Student: The target is large ribosomal subunit protein eL31 from Methanococcus maripaludis, and the site spans helices, strands and nearby loops. The binder is an antibody Fv, numbered sequentially along each chain.

Target: MEEERIYTIPLRDVTNKSPTTKRAPRAIRAIREFLKKHMKSDIVKLDNTINEKVWERSLNKIPAKVRVKVVKEGDVVKATLVE

Starting Fv: VH: QVQLPESGPRLVKPSETLSLTCSVSGESISSSGRDWTWIRQHPGKGLEWIGNIFSKTTTFYSPSLKTRLTISIDTSKNQFYLRLNSATAADTAVYYCARSDVVPIGGTRFEMGLDVWGQGTTVTVSS VL: DIVMTQSPLSLPVTPGEPASISCRSSQSLLDSKGKSLLDWYLQKPGQSPQLLIYLASNRLSGVPDRFSGSGSGTYFTLKISRVEAEDVGVYYCMQDFIYPYTFGQGTKVEIK

Structure prediction before any mutation:
């Protein structure tokens, strides 16, 4: 059964808690963990549109939030950027 | 046991649409959590991931092809499809379909790469 | 896109000898559960690719134990402890961490 949701995922904690050189990698990790928790899944796959948005400026200058469309089928969650 | 034979025309003229079918046998294409994937390989070259379909409406495409590419699924026929519009000689390749599975490791579930592949079908784009 | 770089691209081997292939990714493939989303495939001459190793180090059922994968994050190695004639072909790494999934260029292993 297919389940679809849209989330706005705040990334301020990543910015506030991370050294500048680690922010972009940790933002990607935070997005995955957010979706694992809220969609109750161990398997989250992100489209490169999300990756491109997080790395758009540099690993030091991440967006304050990202908006994603999420589809869950079975145990697997797939997410793409919504802007 | 699971088999993924590819089929479709071997010769496609430039500017026409390249259309392929992957027929799934040995399991239902509606099996939850599986990616149904297209891969291609140009003559004498390496493997290129083209895209997949995760659900009836959710697809992921290689950026280089996404403006021309459609991947779709027909659960009643247990098939998924590749359409590549405006074909050129650069689309000449062997096309593979493949799927992934999910495995439990230590109480956590992980995706297991592309564990079943079709035999491949050669498509030539030529006048 | 994540770029996958394999080395060497050509690997002539003597049967019975070990072989080693490396794969590097342009960004970390490490998941929060400590697994790296990196797979290894072998394409034997005239055949479809076949999965050997998933999650960097897990051997698919039926793959001989002479094949082993190691590494984490951005650097990965596939080793064959004693190469046999049936091991010839092209080896590919692939990341399934972020779409689009991407392959390395391939490493051609052949008997010299």
């Amino acid at each position: 059964m297919e389940e679809e949701r849209i989330y706005t995922i705040p990334l301020r904690d990543v910015t506030n808690k991370s050294p500048t050189t680690k922010r972009a990698p940790r933002a990607i990790r935070a997005i995955r963990e957010f979706l694992k928790k809220h969609m109750k899944s161990d398997i989250v796959k992100l489209d490169n549109t999300i990756n491109e948005k997080v790395w758009e400026r540099s690993l030091n200058k991440i967006p304050a939030k990202v908006r994603v469309k999420v589809v869950k089928e079975g145990d697997v969650v797939k997410a793409t950027l919504v802007e | 046991q699971v088999q993924l034979p590819e089929s479709g025309p071997r010769l496609v003229k430039p500017s026409e649409t390249l259309s392929l079918t992957c027929s799934v046998s040995g399991e239902s294409i509606s099996s939850s959590g599986r990616d149904w994937t297209w891969i291609r390989q140009h003559p004498g070259k390496g493997l290129e991931w083209i895209g997949n379909i995760f659900s009836k409406t959710t697809t992921f495409y290689s950026p280089s092809l996404k403006t021309r590419l459609t991947i779709s699924i027909d659960t009643s026929k247990n098939q998924f499809y590749l359409r590549l519009n405006s074909a050129t000689a650069a689309d000449t390749a062997v096309y593979y379909c493949a799927r992934s599975d999910v495995v439990p490791i230590g109480g956590t579930r992980f995706e297991m790469g592309l564990d079943v592949w079709g035999q491949g079908t050669t498509v030539t784009v030529s006048s | 896109d994540i770029v996958m770089t394999q080395s060497p691209l050509s690997l002539p081997v003597t049967p019975g000898e070990p072989a080693s292939i490396s794969c590097r990714s342009s960004q970390s493939l490490l998941d929060s559960k400590g697994k790296s989303l990196l797979d290894w495939y072998l394409q034997k001459p005239g055949q479809s690719p076949q999965l050997l190793i998933y999650l960097a180090s897990n051997r698919l059922s039926g793959v001989p134990d002479r094949f082993s994968g190691s590494g984490s994050g951005t650097y990965f190695t596939l080793k064959i402890s004693r190469v046999e004639a049936e091991d010839v072909g092209v080896y590919y790494c692939m990341q399934d961490f972020i779409y689009p999934y991407t392959f390395g260029q391939g490493t051609k292993v052949e008997i010299k």

Tutor: Every structure and outcome here is computed, with no experimental measurement behind it.

Student: How does heavy-chain p.Ser30Ile + p.Phe60Arg compare with the starting design?

Tutor: It is predicted to underperform. Heavy-chain Ser30 only grazes target Glu73, whereas Phe60 rests against target Asp47, Lys78 and Thr80. Trading that ring for a positive charge beside a lysine may hurt, but the variant has no reliable pose, and neither replacement is isolated.

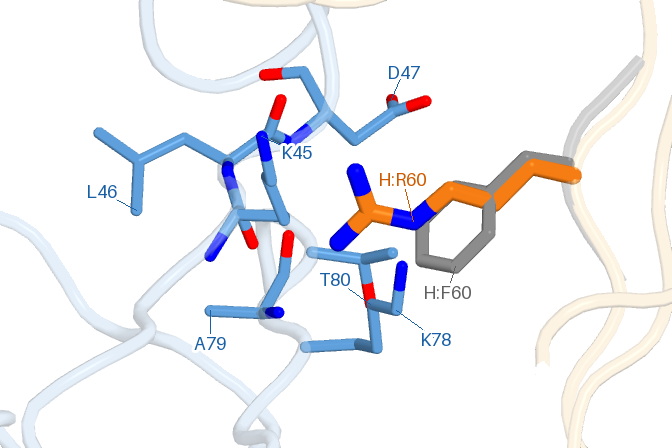
Heavy-chain p.Phe60Arg is overlaid on the earlier pose near target Asp47, Lys78 and Thr80, with the old side chain gray, the new orange and target residues blue. Here and below, any dashes link polar atoms that lie close in one sampled model; a bond that most other predictions lack is treated as absent in the text.

Student: Does heavy-chain p.Ser55Arg + light-chain p.Ile98Thr bind more or less avidly?

Tutor: About equally, by prediction, so the start remains the current lead. Heavy-chain Ser55 hydrogen-bonds to target Glu2, while arginine forms salt bridges with Glu2 and Glu73. The smaller light-chain Thr98 gives up packing against target Asn48 and Asn51, and the pose shifts. Gains and losses may cancel.

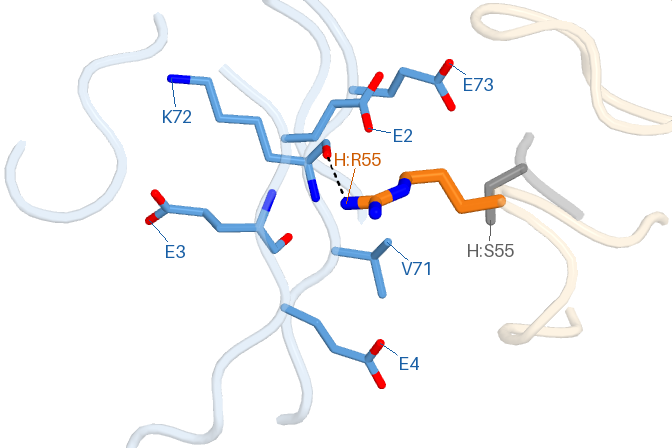
Heavy-chain p.Ser55Arg appears with target Glu2, Val71, Lys72 and Glu73.

Student: With heavy-chain p.Asp35Asn + p.Val102Gly, is binding tightened or loosened?

Tutor: Loosened, the prediction suggests. Heavy-chain Asp35 forms a salt bridge with target Lys78, and heavy-chain Val102 touches target Ile43. No dependable pose emerges, but losing the charge, the hydrophobic side chain or both could explain it.

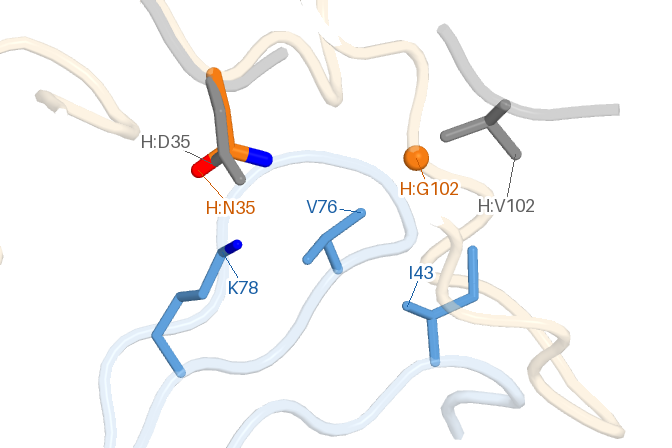
Heavy-chain p.Asp35Asn + p.Val102Gly is overlaid on the earlier pose near target Ile43, Val76 and Lys78.

Student: Would dropping heavy-chain p.Thr108Arg + p.Arg109Leu mean missing a better binder?

Tutor: No, predicted binding is about the same. In CDR-H3, Arg108 gains a salt bridge to target Asp42, while Leu109 keeps the backbone hydrogen bond to Asp42 but loses the bridge to target Asp75. One may offset the other.

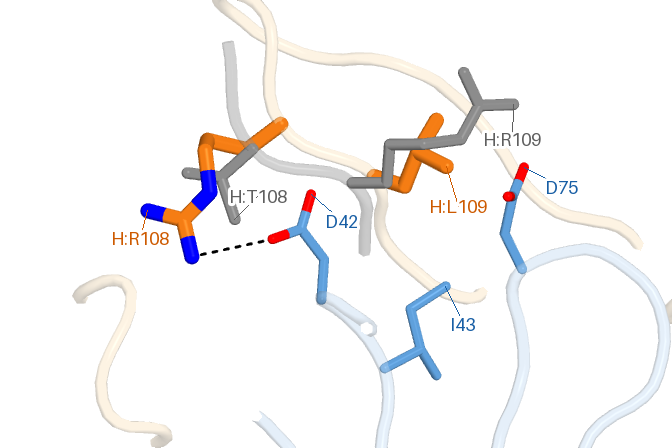
Heavy-chain p.Thr108Arg + p.Arg109Leu appears with target Asp42, Ile43 and Asp75.

Student: Does heavy-chain p.Phe54Leu + p.Arg109Asp hold on more tightly?

Tutor: Seemingly not; its modelled grip loosens, and its pose is uncertain. Heavy-chain Phe54 covers target Val71, Glu73, Val76 and Lys78, and leucine offers less surface. Heavy-chain Asp109 may also repel target Asp75, arginine's former partner. Either could be responsible.

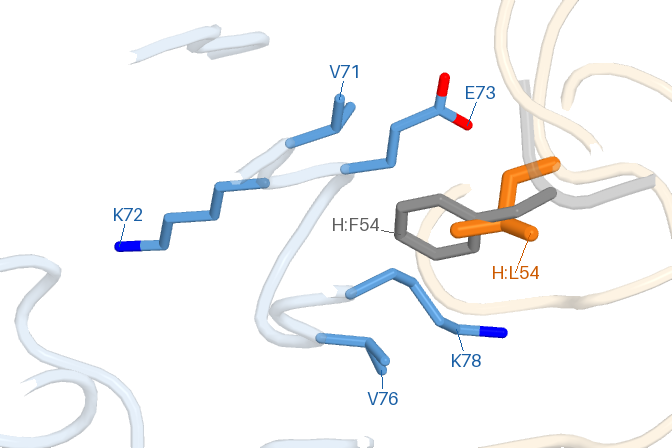
Heavy-chain p.Phe54Leu appears with target Val71, Glu73, Val76 and Lys78.

Student: Where does heavy-chain p.Thr108Arg alone land relative to the current lead?

Tutor: Above it in the predictions, so it is carried forward. Threonine and arginine both lie against target Asp42. A positive charge plausibly suits that acid, though no salt bridge appears this time. The comparison also suggests that heavy-chain p.Arg109Leu holds the earlier pair back.

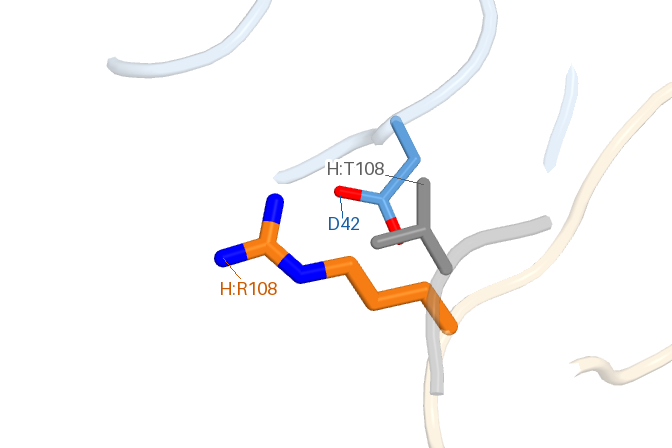
Heavy-chain p.Thr108Arg appears with target Asp42.

Student: How does heavy-chain p.Ser55Thr + light-chain p.Ser32Thr affect the binder?

Tutor: It is predicted to outperform the current lead, and both replacements stay. Heavy-chain position 55 goes from hydrogen-bonding target Glu2 to packing against Glu2 and Glu73. Light-chain Ser32 hardly reaches the target in the preceding design, whereas Thr32 nestles against target helix residues Arg29, Arg32 and Glu33 and hydrogen-bonds to Lys36. Either added methyl group may improve the fit.

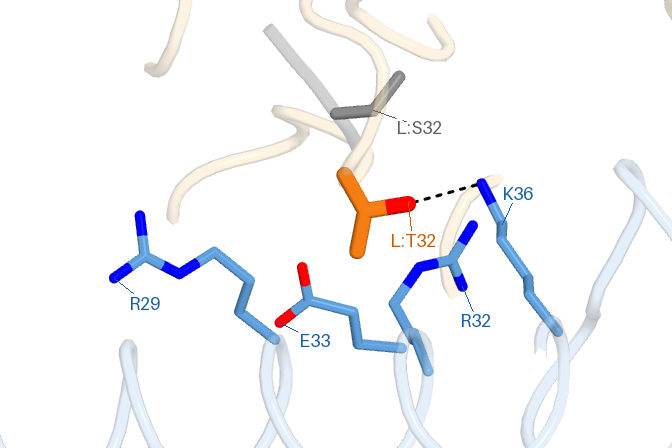
Light-chain p.Ser32Thr appears with target Arg29, Arg32, Glu33 and Lys36.

Student: Does light-chain p.Lys33Asn bind less or more avidly?

Tutor: More avidly, as computed, and it becomes the current lead. Both side chains merely brush target Lys36, but light-chain Asp31 gains a backbone hydrogen bond with target Arg29. Removing a positive charge beside this basic helix may ease repulsion.

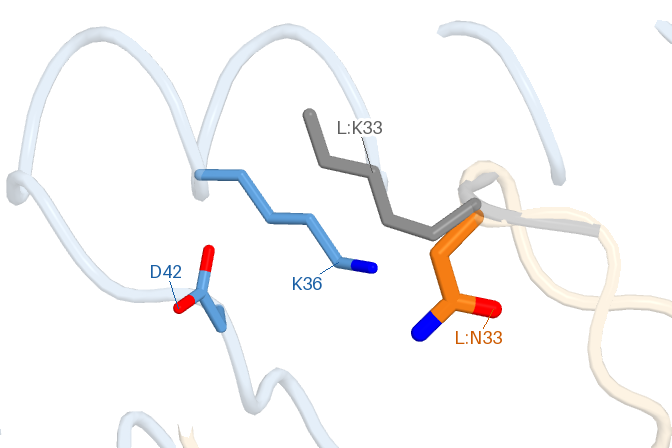
Light-chain p.Lys33Asn appears with target Lys36 and Asp42.

Student: Does heavy-chain p.Met112Lys + light-chain p.Tyr101Asn tighten or loosen binding?

Tutor: It tightens predicted binding, so both are kept. Light-chain Tyr101 only skims target Lys45, and neither heavy-chain Met112 nor either new residue makes lasting contact, so direct contacts don't explain it. The effect may be indirect: heavy-chain Glu111 and light-chain Tyr99 now press against target Lys45, and light-chain Ile98 against target Leu46.

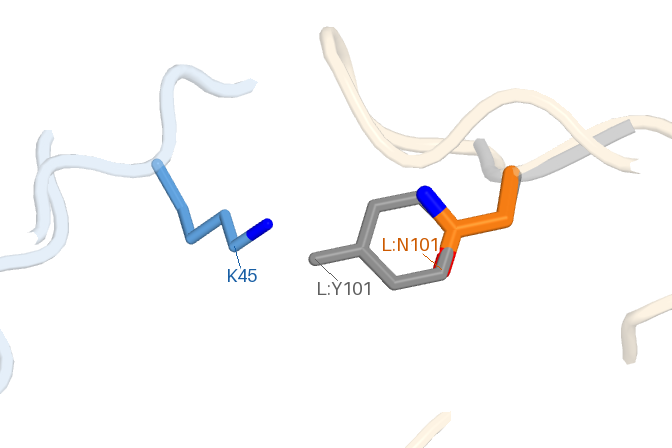
Light-chain p.Tyr101Asn appears with target Lys45.

Student: If I skip heavy-chain p.Gly33Glu + p.Thr55Lys, do I miss a better binder?

Tutor: No, expected binding is similar, and the current lead stands. Heavy-chain Glu33 reaches target Gly74 and Val76, making more contact than glycine, but brings its charge close to Asp75. Heavy-chain Lys55 exchanges a hydrogen bond to target Glu2 for one to the Lys72 backbone. Repulsion may cancel the added contact.

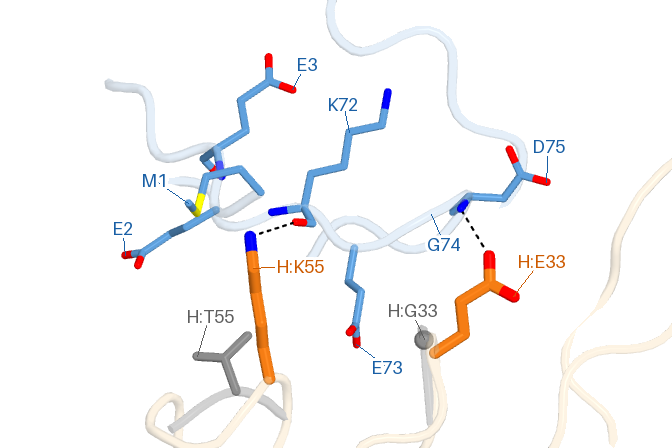
Heavy-chain p.Gly33Glu + p.Thr55Lys appears with target Glu2, Lys72, Glu73 and Asp75.

Student: Does heavy-chain p.Thr55Val + p.Arg108Phe grip more firmly?

Tutor: Seemingly not; its computed hold weakens. Valine lacks threonine's hydroxyl and loses the hydrogen bond to target Glu2, making only a backbone bond with Glu73. Phenylalanine still meets target Asp42 but offers no complementary charge. Either loss of polarity could matter.

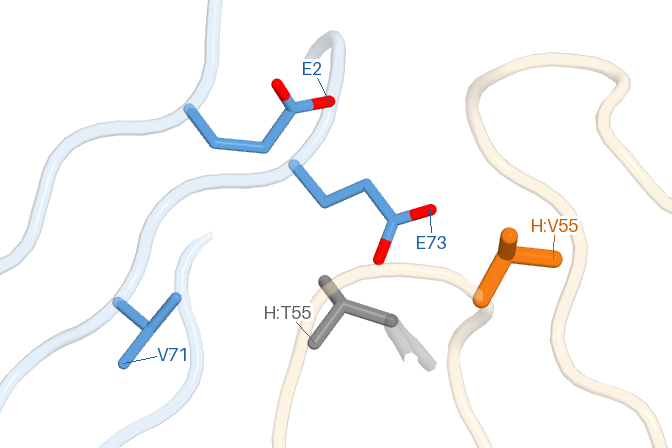
Heavy-chain p.Thr55Val appears with target Glu2, Val71 and Glu73.

Student: Where does heavy-chain p.Arg108His land?

Tutor: On par with the current lead, by prediction, so arginine stays. Histidine preserves the packing against target Asp42 and adds a hydrogen bond, suggesting that another sizeable polar donor can serve.

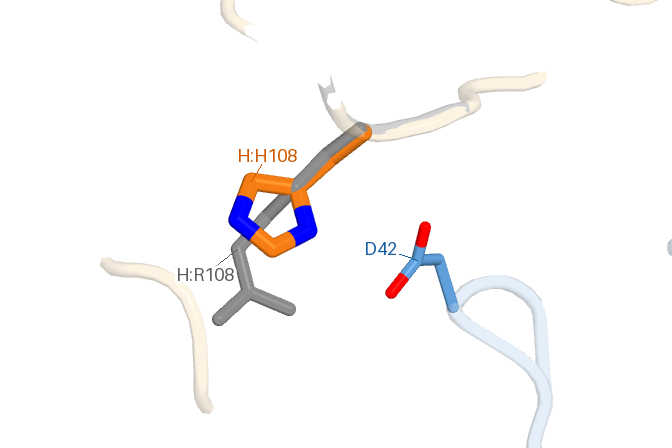
Heavy-chain p.Arg108His appears with target Asp42.

Student: How does heavy-chain p.Arg108Tyr + light-chain p.Leu37Gly fare?

Tutor: It is expected to underperform the current lead. Tyrosine still touches target Asp42, without arginine's charge. Light-chain Leu37 lightly contacts target Arg32 and Lys45; glycine loses that and may slacken CDR-L1, where Gln27 and Thr32 lose interactions with target Trp55 and Glu33, respectively. The two effects cannot be separated.

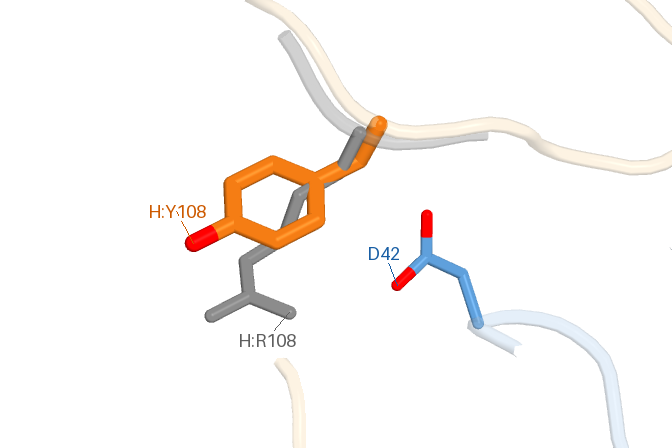
Heavy-chain p.Arg108Tyr appears with target Asp42.

Student: Is heavy-chain p.Arg109Gly a more or less avid binder?

Tutor: Less avid, as modelled. The backbone hydrogen bond to target Asp42 survives, but the packing and salt bridge with Asp75 vanish. This single replacement points to the value of arginine's side chain, though glycine's flexibility may contribute.

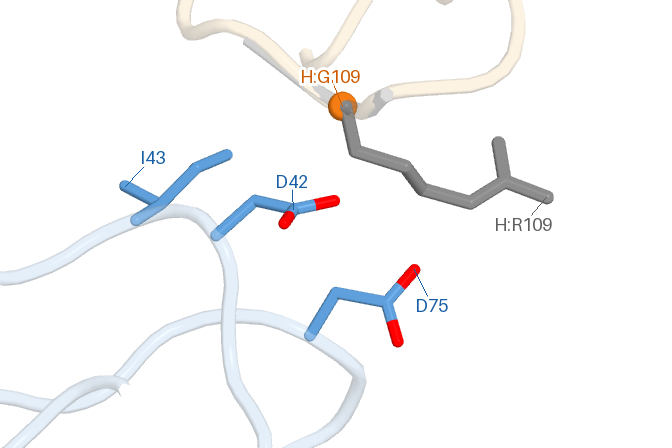
Heavy-chain p.Arg109Gly appears with target Asp42, Ile43 and Asp75.

Student: With heavy-chain p.Phe54Met + light-chain p.Phe97Tyr, is binding tightened or loosened?

Tutor: Tightened, by the look of the prediction, and both are kept. Methionine retains contact with target Glu73, Val76 and Lys78 but leaves Val71. Tyrosine repeats phenylalanine's contacts with target Ile28 and Arg32. Meanwhile, heavy-chain Lys56 takes over from Thr55 in packing against target Glu2 and Glu73. Flexible methionine might let CDR-H2 resettle, but neither replacement earns sole credit.

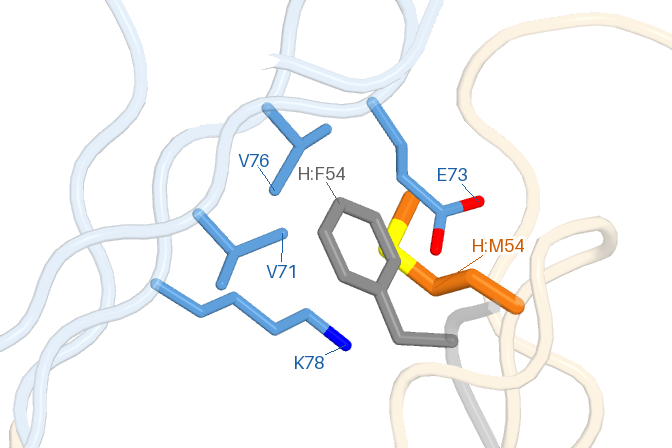
Heavy-chain p.Phe54Met appears with target Val71, Glu73, Val76 and Lys78.

Student: Which design is best overall?

Tutor: The one carrying heavy-chain p.Phe54Met + p.Ser55Thr + p.Thr108Arg + p.Met112Lys and light-chain p.Ser32Thr + p.Lys33Asn + p.Phe97Tyr + p.Tyr101Asn. It is predicted to be far better than the start, with a confidently modelled interface.

Final Fv: VH: QVQLPESGPRLVKPSETLSLTCSVSGESISSSGRDWTWIRQHPGKGLEWIGNIMTKTTTFYSPSLKTRLTISIDTSKNQFYLRLNSATAADTAVYYCARSDVVPIGGRRFEKGLDVWGQGTTVTVSS VL: DIVMTQSPLSLPVTPGEPASISCRSSQSLLDTNGKSLLDWYLQKPGQSPQLLIYLASNRLSGVPDRFSGSGSGTYFTLKISRVEAEDVGVYYCMQDYIYPNTFGQGTKVEIK

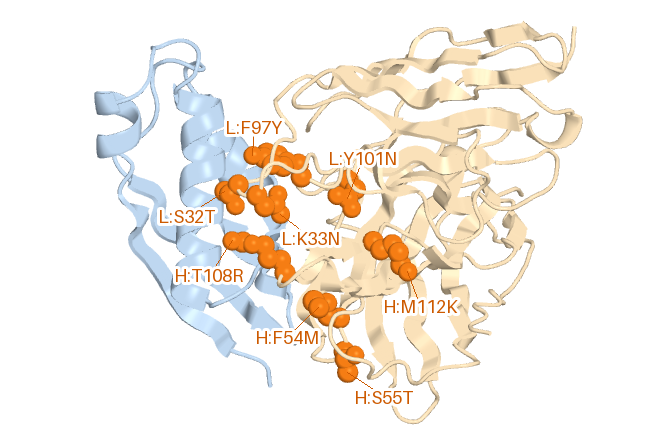
The final complex shows the target in pale blue, the binder in pale orange and the changed side chains as orange spheres.

Student: What does this target want from a binder?

Tutor: The predictions favor matching its charges patch by patch. Acidic heavy-chain Asp35 meets target Lys78, heavy-chain Glu111 and light-chain Asp96 meet target Lys45, and light-chain Asp31 meets target Arg32 and Lys36. Target Asp75 favors arginine at heavy-chain 109, and target Asp42 arginine or histidine at heavy-chain 108.

Around these, the favored design packs heavy-chain Met54, Phe60 and Val102 against the target's strands, and light-chain Thr32 and Tyr97 against its basic helix. Light-chain Ile98 and Tyr99 engage target Leu46 and Asn48, while heavy-chain 55 stays polar and light-chain 33 neutral.

The predictions argue against lysine at light-chain 33 and against stripping away heavy-chain Arg109. More tentatively, since the evidence comes from paired replacements, they discourage phenylalanine or tyrosine at heavy-chain 108, valine at heavy-chain 55, and giving up heavy-chain Asp35, Phe60 or Val102.